User: I want to learn what makes an antibody bind a response regulator transcription factor from Actinomycetes better. The binder is an Fv, a paired VH and VL, and the target chain may be only one domain of the protein.
Target: IAEFARRRPAPDPAQATGLLTPRERDIVRLLAEGMSNSEIAAALHVEQSTVKSHLGRAMTKLGTRDRVQTVVWAYRTGVAGGA
Starting VH and VL: VH: QVQLVQSGAEVKKPGASVKVSCKASGYTFTDGWISWVRQAPGQGIEWMGWIRPKYNNWNYAQKVQGRVTMTTDRSTSTAYMDLRSLRSDDTAVYYCARGTESYDGGNYTLEEMDVWGQGTTVTVSS VL: DVVMTQSPLSLPVTLGQPASISCRSSQSVLNDFGINYLNWFQQRPGQSPRRLIYKASNRASGVPDRFSGSGSGTDFTLKISRVEAEDVGFYYCMQDKYPPFTFGGGTKVEIK

Folding the sequences together gives this model.
Amino acid sequence: IAEFARRRPAPDPAQATGLLTPRERDIVRLLAEGMSNSEIAAALHVEQSTVKSHLGRAMTKLGTRDRVQTVVWAYRTGVAGGA
Amino acid sequence: QVQLVQSGAEVKKPGASVKVSCKASGYTFTDGWISWVRQAPGQGIEWMGWIRPKYNNWNYAQKVQGRVTMTTDRSTSTAYMDLRSLRSDDTAVYYCARGTESYDGGNYTLEEMDVWGQGTTVTVSS
Amino acid sequence: DVVMTQSPLSLPVTLGQPASISCRSSQSVLNDFGINYLNWFQQRPGQSPRRLIYKASNRASGVPDRFSGSGSGTDFTLKISRVEAEDVGFYYCMQDKYPPFTFGGGTKVEIK
């Protein structure tokens, strides 16, 4: 996924960062690194239910229907893969 | 009662543009989004894209990307679809339809096209 | 693009009898939370489409009990338990998991 995303023109980073709150962006970035909800919760020192809530809100903002679609979005927009 | 009322029929020549309006009522306009689809005579239904007033973001079908612009006016609860560089194969009935989301109250869910406008016939002929 | 294939294309039915319409997707529309992003719409002659079923099996508000949806992943079915005269028209499945959202080719239901 990361390799395919990097072969495309870079999206507008301002639109990408303007949709998600900082916490939502953190969660989406960690998801794109392959982390589970429990791993993300541990990394951010929050409950799993909080991760699920933030991820759900991020997905509704993005119009994505599953985790893979959300990961693809993150790489295409530069939310992930910048490291 | 949720309602989507669209602008009237249009007859256009190839190369022109058309802008179809979709006025929403009976719900808080920013609580949902507007999807646009079209149906050519005797044909199936084709998705064109959606626009969200709350976040001012959109997603267009690749087939019409570059020729379509979707906008909203929150003060009048109206969505617009502008299709440029019209061709004869753009002749169709254009529909707007509402999408809805649930959040903060429990389960995450996205629902497409729960309420439809009455349709706007656009005819493109020389 | 996810291809949605409906069968049959034409479905003549006798009033009061059951009817069944199949929809198959070229990719699974079941997401990783267990949700099937599959919808059924009815389009009566001269009218705009009306949503009947969403998320594969949920009946939309105001839709009679005689309509039901089932299936998961790639194979879905719309059933009308007892066809009434008002059920004449076109029926479309639609997936809303992967943009572009795609519709089946439609099934024409008519009374024989």
């Amino acid at each position: 996924i990361a390799e395919f995303a990097r072969r495309r023109p870079a999206p507008d980073p301002a639109q990408a960062t303007g949709l998600l709150t900082p916490r939502e962006r953190d969660i989406v970035r960690l998801l794109a690194e392959g982390m589970s909800n429990s791993e993300i919760a541990a990394a951010l020192h929050v409950e799993q239910s909080t991760v699920k809530s933030h991820l759900g809100r991020a997905m509704t903002k993005l119009g994505t229907r599953d985790r893979v679609q959300t990961v693809v979005w993150a790489y295409r927009t530069g939310v992930a893969g910048g490291a | 009662q949720v309602q989507l009322v669209q602008s009237g029929a249009e007859v256009k020549k190839p190369g022109a543009s058309v802008k179809v309006s979709c006025k929403a009522s009976g719900y808080t306009f920013t609580d949902g989004w507007i999807s646009w689809v079209r149906q050519a005579p005797g044909q199936g239904i084709e998705w064109m894209g959606w626009i969200r007033p709350k976040y001012n973001n959109w997603n267009y079908a690749q087939k019409v990307q570059g020729r379509v612009t979707m906008t909203t006016d929150r003060s009048t609860s109206t969505a617009y679809m502008d299709l440029r560089s019209l061709r004869s194969d753009d002749t169709a009935v254009y529909y707007c339809a509402r999408g809805t989301e649930s959040y903060d109250g429990g389960n995450y869910t996205l629902e497409e096209m729960d309420v439809w406008g009455q349709g706007t016939t656009v005819t493109v002929s020389s | 693009d996810v291809v949605m294939t409906q069968s049959p294309l034409s479905l003549p039915v006798t009033l009061g009898q059951p009817a069944s319409i199949s929809c198959r997707s070229s990719q699974s529309v079941l997401n990783d939370f267990g949700i099937n992003y599959l919808n059924w719409f009815q389009q009566r002659p001269g009218q705009s489409p009306r949503r009947l079923i969403y998320k594969a099996s949920n009946r939309a508000s105001g839709v009679p009990d005689r309509f039901s949806g089932s299936g998961s992943g790639t194979d879905f079915t719309l059933k009308i338990s007892r066809v009434e005269a008002e059920d004449v028209g076109f029926y479309y499945c639609m997936q809303d998991k992967y943009p572009p959202f795609t519709f089946g080719g439609g099934t024409k239901v008519e009374i024989k």
What does the site look like?

Reply: Proteins of this family typically switch genes on or off in response to signals. The site combines helix surface with nearby loops. Leu19, Leu55 and Met59 offer greasy contacts, Lys52, Lys61, Arg65 and Arg67 bring positive charge, and Asp66 is acidic. In the starting model, heavy-chain CDR-H2 and CDR-H3 meet the Thr60 to Arg65 stretch, while light-chain CDR-L1 and CDR-L3 gather around Arg65 to Gln69. I prefix binder residues with H: or L:, numbered sequentially along each chain; unprefixed residues are the target's. Nothing here is measured: the structures are modelled, and each effect comes from comparing how well a structure prediction model rates the interfaces.

User: Does H:N107L/H:Y108P impair binding of this binder to the target?

Reply: Both mutations are in CDR-H3. H:Asn107 has no steady target contact, while H:Tyr108 packs against Gly56 and Thr60. No, the pair is predicted to improve binding, and it becomes the parent. H:Leu107 lightly touches Lys52 and Gly56, H:Pro108 keeps only Gly56, and L:Phe33 now reaches Leu55. A greasier, stiffer loop may suit this surface, but the two mutations can't be separated.

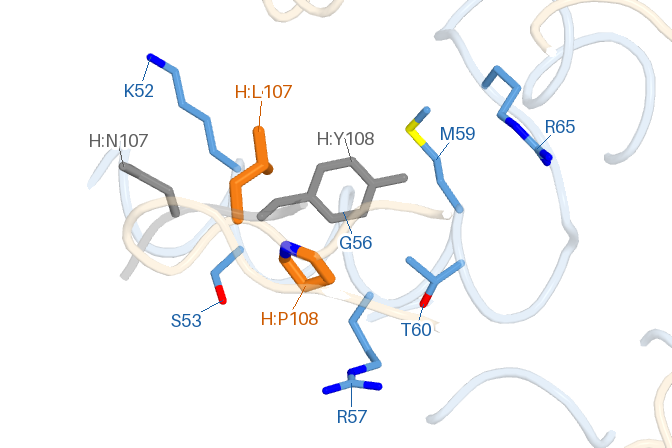
H:N107L and H:Y108P near Lys52, Gly56 and Thr60, with old side chains in gray, new ones in orange and target residues in blue. These views use one predicted model apiece and draw its polar contacts as dashes; a bond that most other predictions lack is treated as absent in the text.

User: Would the L:N31E variant hurt the binder's grip on the target?

Reply: L:Asn31 sits in CDR-L1, where its side chain hydrogen-bonds to the backbone of Arg65. Yes, the mutation is predicted to weaken binding severely, so the parent stays. The model finds no reliable placement for the interface, leaving no new contacts to read. One plausible reason is that glutamate brings a negative charge close to Asp66.

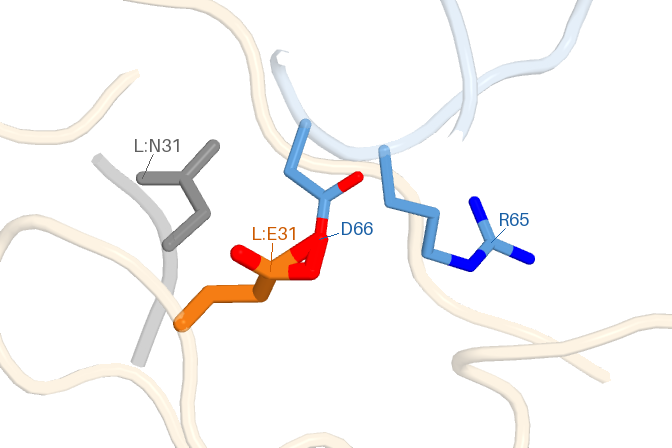
L:N31E beside Arg65 and Asp66.

User: Is H:R52I a neutral change as far as binding goes?

Reply: H:Arg52, in CDR-H2, uses its side chain to hydrogen-bond to the backbone of Thr60. No, the change is predicted to be strongly detrimental, and the parent is kept. Again the modelled interface is too uncertain to interpret. Isoleucine is uncharged and can't form a side-chain hydrogen bond, which probably matters here.

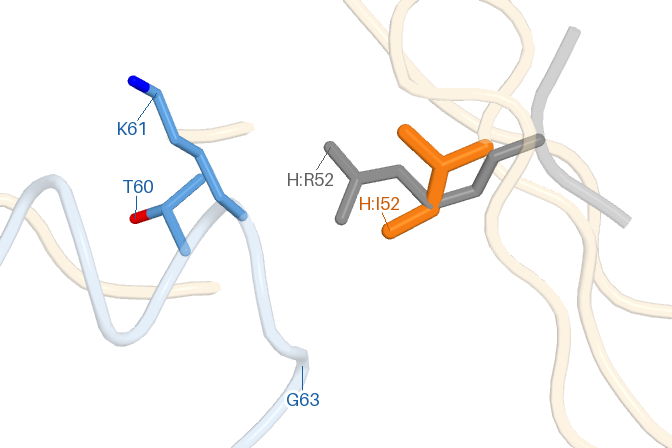
H:R52I near Thr60, Lys61 and Gly63.

User: In which direction does H:Y55F/L:D32Q/L:F33P/L:P99F push binding?

Reply: In the parent, H:Tyr55 of CDR-H2 packs on Leu19 and Lys61. In CDR-L1, L:Asp32 pairs its charge with Arg67 and bonds to that residue's backbone, while L:Phe33 covers Lys52, Leu55 and Met59. L:Pro99, in CDR-L3, has no steady contact. Sharply downward, by prediction; the parent is unchanged. No trustworthy contacts replace the old ones. Losing the L:Asp32 charge and the L:Phe33 ring could both contribute, but this variant can't assign blame.

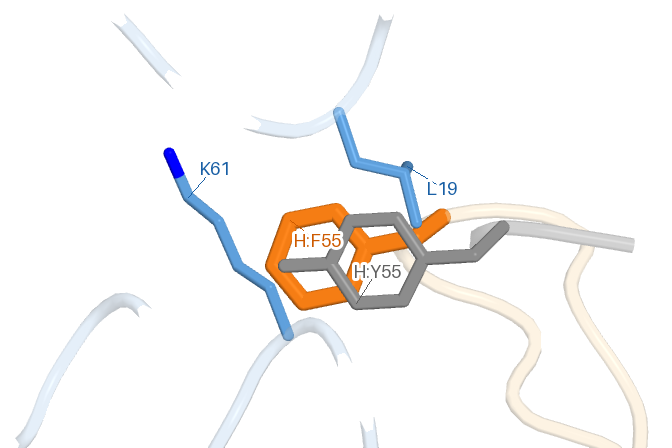
H:Y55F beside Leu19 and Lys61.

User: Does H:Y103E/H:G105D/H:L110I/L:F101Y impair binding?

Reply: Three of these are in CDR-H3: H:Tyr103 grazes Arg57, H:Gly105 touches nothing steadily, and H:Leu110 packs on Thr60, Gly63 and Arg65. L:Phe101, in CDR-L3, only skims Arg65. No, binding is predicted to improve, and all four mutations enter the parent. H:Asp105 forms a salt bridge with Lys52 plus a hydrogen bond from its own backbone. L:Tyr101 hydrogen-bonds to Arg65, H:Ile110 still packs on Thr60 and Arg65, and H:Glu103 has no steady contact. The new acid facing a lysine is an attractive explanation, though the four were not tested apart.

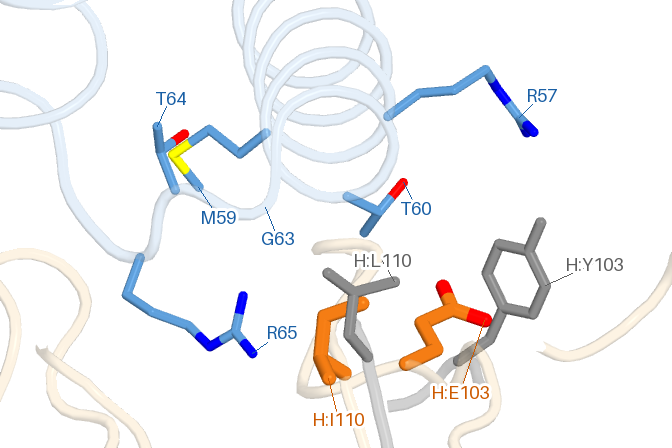
H:L110I and H:Y103E around Arg57, Thr60 and Arg65.

User: Would the L:Y37F variant hurt the grip?

Reply: L:Tyr37, in CDR-L1, packs on Arg65. No, binding is predicted to hold steady; with no gain, the mutation isn't carried forward. L:Phe37 still packs on Arg65, although H:Glu101 loses its packing on Thr60. The aromatic ring seems to matter more here than the hydroxyl.

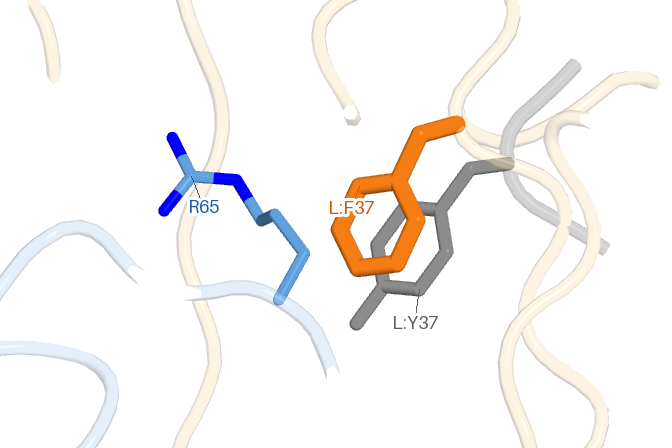
L:Y37F against Arg65.

User: Is H:L107F neutral for binding?

Reply: H:Leu107 is the CDR-H3 leucine introduced earlier, and it now packs on Lys52. No, phenylalanine is predicted to be detrimental, and the parent keeps leucine. The new ring packs on Lys52 as well, so the contacts don't explain the loss. Its extra bulk may fit less comfortably.

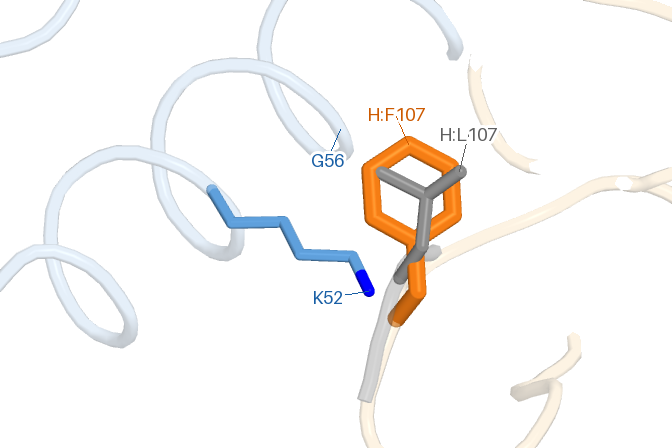
H:L107F near Lys52 and Gly56.

User: In which direction does H:R52L push binding?

Reply: This is the CDR-H2 arginine again, its side chain bonded to the backbone of Thr60. The prediction is steeply downward, and the parent stands. H:Leu52 just brushes Thr60 and Lys61, while the backbone of H:Tyr55 picks up a hydrogen bond to Gln15 that doesn't compensate. As with isoleucine, the likely problem is a greasy side chain replacing a polar, charged one.

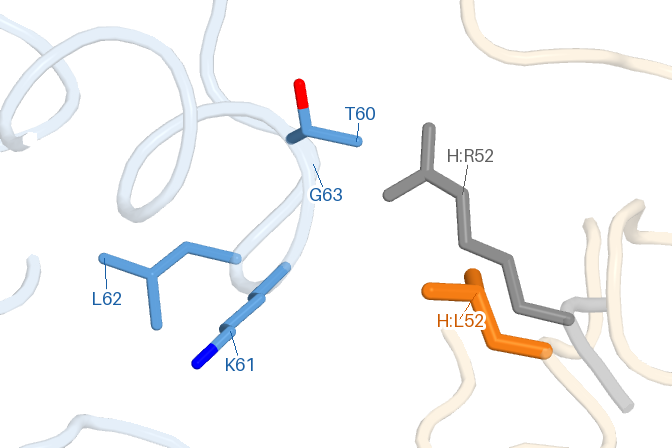
H:R52L near Thr60, Lys61 and Leu62.

User: Does H:N57Q impair binding?

Reply: H:Asn57, in CDR-H2, hydrogen-bonds through its side chain to the backbone of Lys61. Yes, binding is predicted to be impaired, so asparagine stays in the parent. H:Gln57 bonds to the backbone of both Lys61 and Leu62, yet L:Phe33 loses its packing on Arg67. An extra hydrogen bond evidently doesn't guarantee a better prediction; the longer side chain may fit less well.

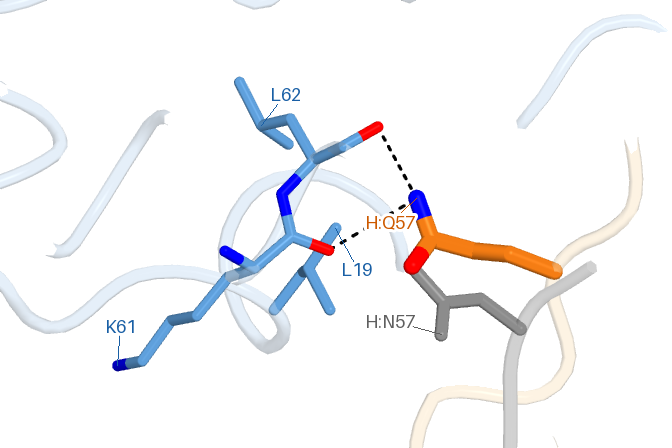
H:N57Q by Leu19, Lys61 and Leu62.

User: Would L:D96N hurt the grip?

Reply: L:Asp96, in CDR-L3, makes a hydrogen bond to Arg65 from its backbone. No, the prediction is essentially unchanged, and the parent remains as it was. L:Asn96 keeps that bond, though H:Glu101 no longer packs on Thr60. Since the bond comes from the backbone, swapping the side chain probably costs little.

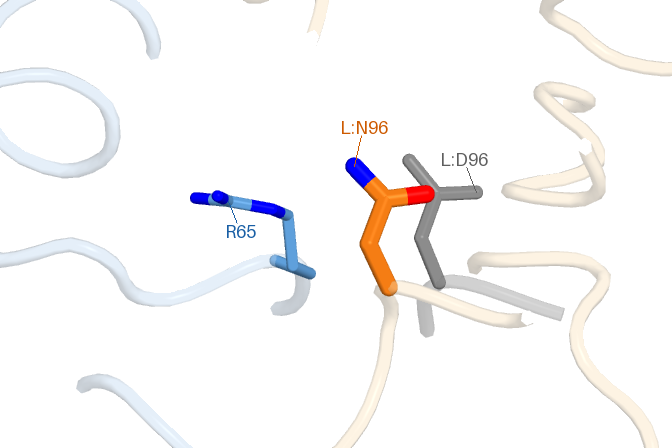
L:D96N beside Arg65.

User: Is H:N59Y/L:D32Q a neutral change?

Reply: H:Asn59, in CDR-H2, has no steady target contact. L:Asp32 has its salt bridge with Arg67 and its side-chain bond to that residue's backbone. No, the pair is predicted to be highly detrimental, and neither mutation is kept. The model offers no dependable new contacts. Glutamine removes the negative charge facing Arg67, a likely cost, but the bulky H:Tyr59 could also be responsible.

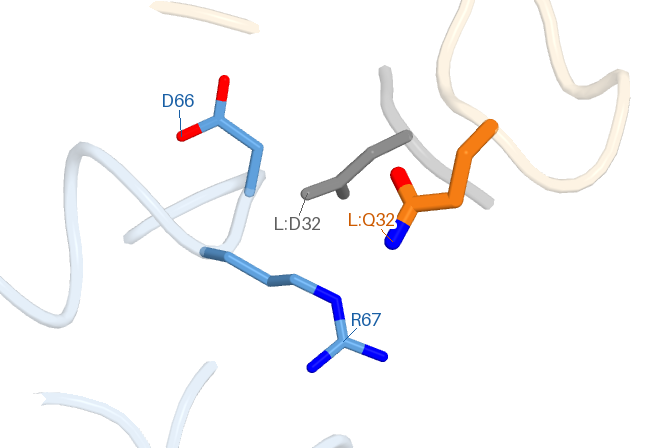
L:D32Q laid onto the parent's pose, near Asp66 and Arg67.

User: In which direction does H:Y55F/L:D32A/L:Y37H/L:Y101R push binding?

Reply: H:Tyr55 packs on Leu19 and Lys61, L:Asp32 holds Arg67, L:Tyr37 packs on Arg65, and L:Tyr101 hydrogen-bonds to Arg65. Far downward, by prediction, with the parent retained. The replacements have no confident placement. L:Y101R puts a positive charge near Arg65 and L:D32A removes a negative one near Arg67, so charge mismatch is a reasonable suspicion, but not an isolated cause.

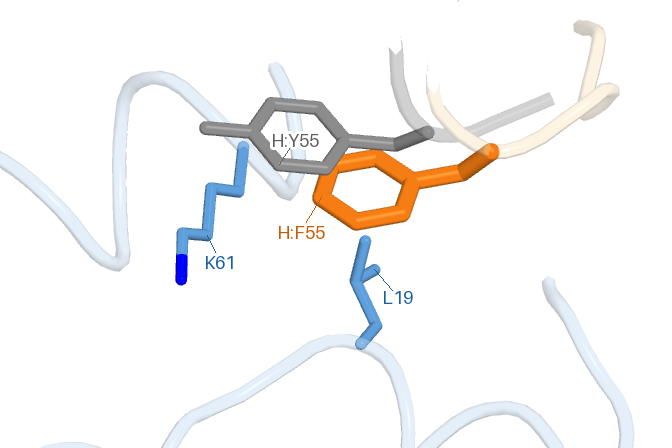
H:Y55F laid onto the parent's pose, with Leu19 and Lys61.

User: Does L:F33D impair binding?

Reply: L:Phe33, in CDR-L1, packs on Leu55, Met59 and Arg67. Yes, binding is predicted to be badly impaired, and phenylalanine stays. No reliable interface emerges in the model. A small, charged side chain is a poor substitute for an aromatic ring against Leu55 and Met59, which probably accounts for much of the loss.

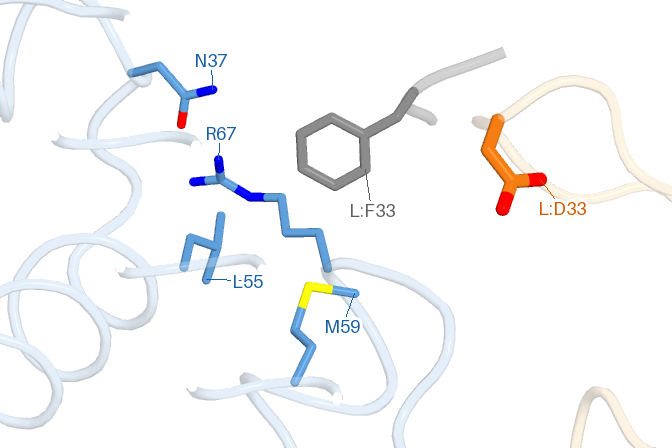
L:F33D near Leu55, Met59 and Arg67.

User: Would H:E112F hurt the grip?

Reply: H:Glu112, in CDR-H3, forms a salt bridge with Arg65. No, the mutation is predicted to improve binding, and H:Phe112 joins the parent. The new ring makes only slight contact with Arg65. Elsewhere, H:Asn57 packs on Leu19, and H:Leu107 adds Gly56 and Met59. Against that, H:Arg52 loses its bond to Thr60, H:Glu101 its packing on Thr60, and H:Ile110 its packing on Arg65. The better greasy contacts of H:Leu107 may help, but this mixed ledger doesn't fully explain the gain.

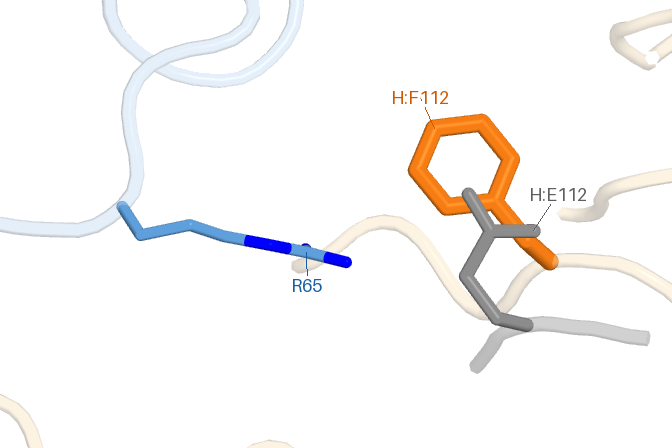
H:E112F beside Arg65.

User: Is H:D105G/H:L107N/H:F112E/L:Y37F neutral?

Reply: In CDR-H3, H:Asp105 holds Lys52 by salt bridge and backbone hydrogen bond, H:Leu107 packs on Lys52, Gly56 and Met59, and H:Phe112 lightly touches Arg65. In CDR-L1, L:Tyr37 packs on Arg65. No, the combination is predicted to be very detrimental, and the parent is unchanged. The binder shifts in the model. H:Gly105 has no steady contact and H:Asn107 only a faint one with Lys52. H:Glu112 regains its salt bridge, H:Arg52 its bond to Thr60, and L:Phe37 still packs on Arg65. Losing the acid at 105 and the greasy side chain at 107 may outweigh those contacts, though the mutations weren't separated.

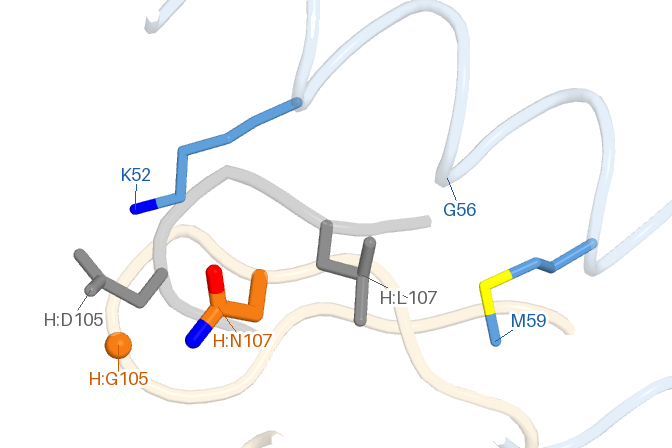
H:L107N and H:D105G near Lys52, Gly56 and Met59.

User: Which design comes out best overall?

Reply: The parent carrying H:E112F, which is predicted to be far better than the start. It differs by H:N107L, H:Y108P, H:Y103E, H:G105D, H:L110I, H:E112F and L:F101Y.
Final VH and VL: VH: QVQLVQSGAEVKKPGASVKVSCKASGYTFTDGWISWVRQAPGQGIEWMGWIRPKYNNWNYAQKVQGRVTMTTDRSTSTAYMDLRSLRSDDTAVYYCARGTESEDDGLPTIEFMDVWGQGTTVTVSS VL: DVVMTQSPLSLPVTLGQPASISCRSSQSVLNDFGINYLNWFQQRPGQSPRRLIYKASNRASGVPDRFSGSGSGTDFTLKISRVEAEDVGFYYCMQDKYPPYTFGGGTKVEIK

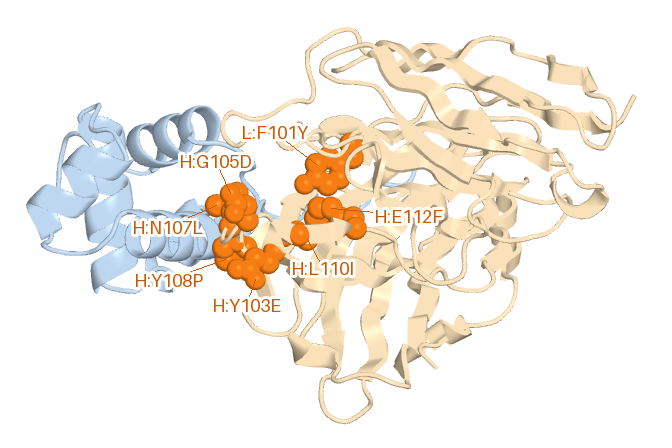
The whole final complex, with the target in pale blue, the binder in pale orange and the side chains that differ from the start as orange spheres.

User: So what does this target want from a binder?

Reply: The predictions favor greasy side chains over the helix surface and well-placed charge around it. L:Phe33 is a key aromatic over Lys52, Met59 and Arg67; aspartate fails there on its own, and proline fails in a group. At H:107, leucine is preferred to phenylalanine, and asparagine appears in a poor combination.

For charge, keep an acid at L:32 facing Arg67 and probably one at H:105 facing Lys52, though both lessons come from grouped mutations. Avoid glutamate at L:31, where asparagine bonds to the backbone of Arg65. Not every salt bridge is worth protecting: replacing H:Glu112 with phenylalanine is favored.

In CDR-H2, keep H:Asn57 rather than the longer glutamine, and H:Arg52 rather than isoleucine or leucine. The final model lacks the H:Arg52 bond to Thr60, so that bond can't be the whole story. H:Tyr55 still packs on Leu19 and Lys61, but phenylalanine there was tried only in groups.

Two positions look more forgiving: L:37 accepts tyrosine or phenylalanine, and L:96 tolerated asparagine. That second test came before the final model showed L:Asp96 in a salt bridge with Arg65, so aspartate is the safer choice.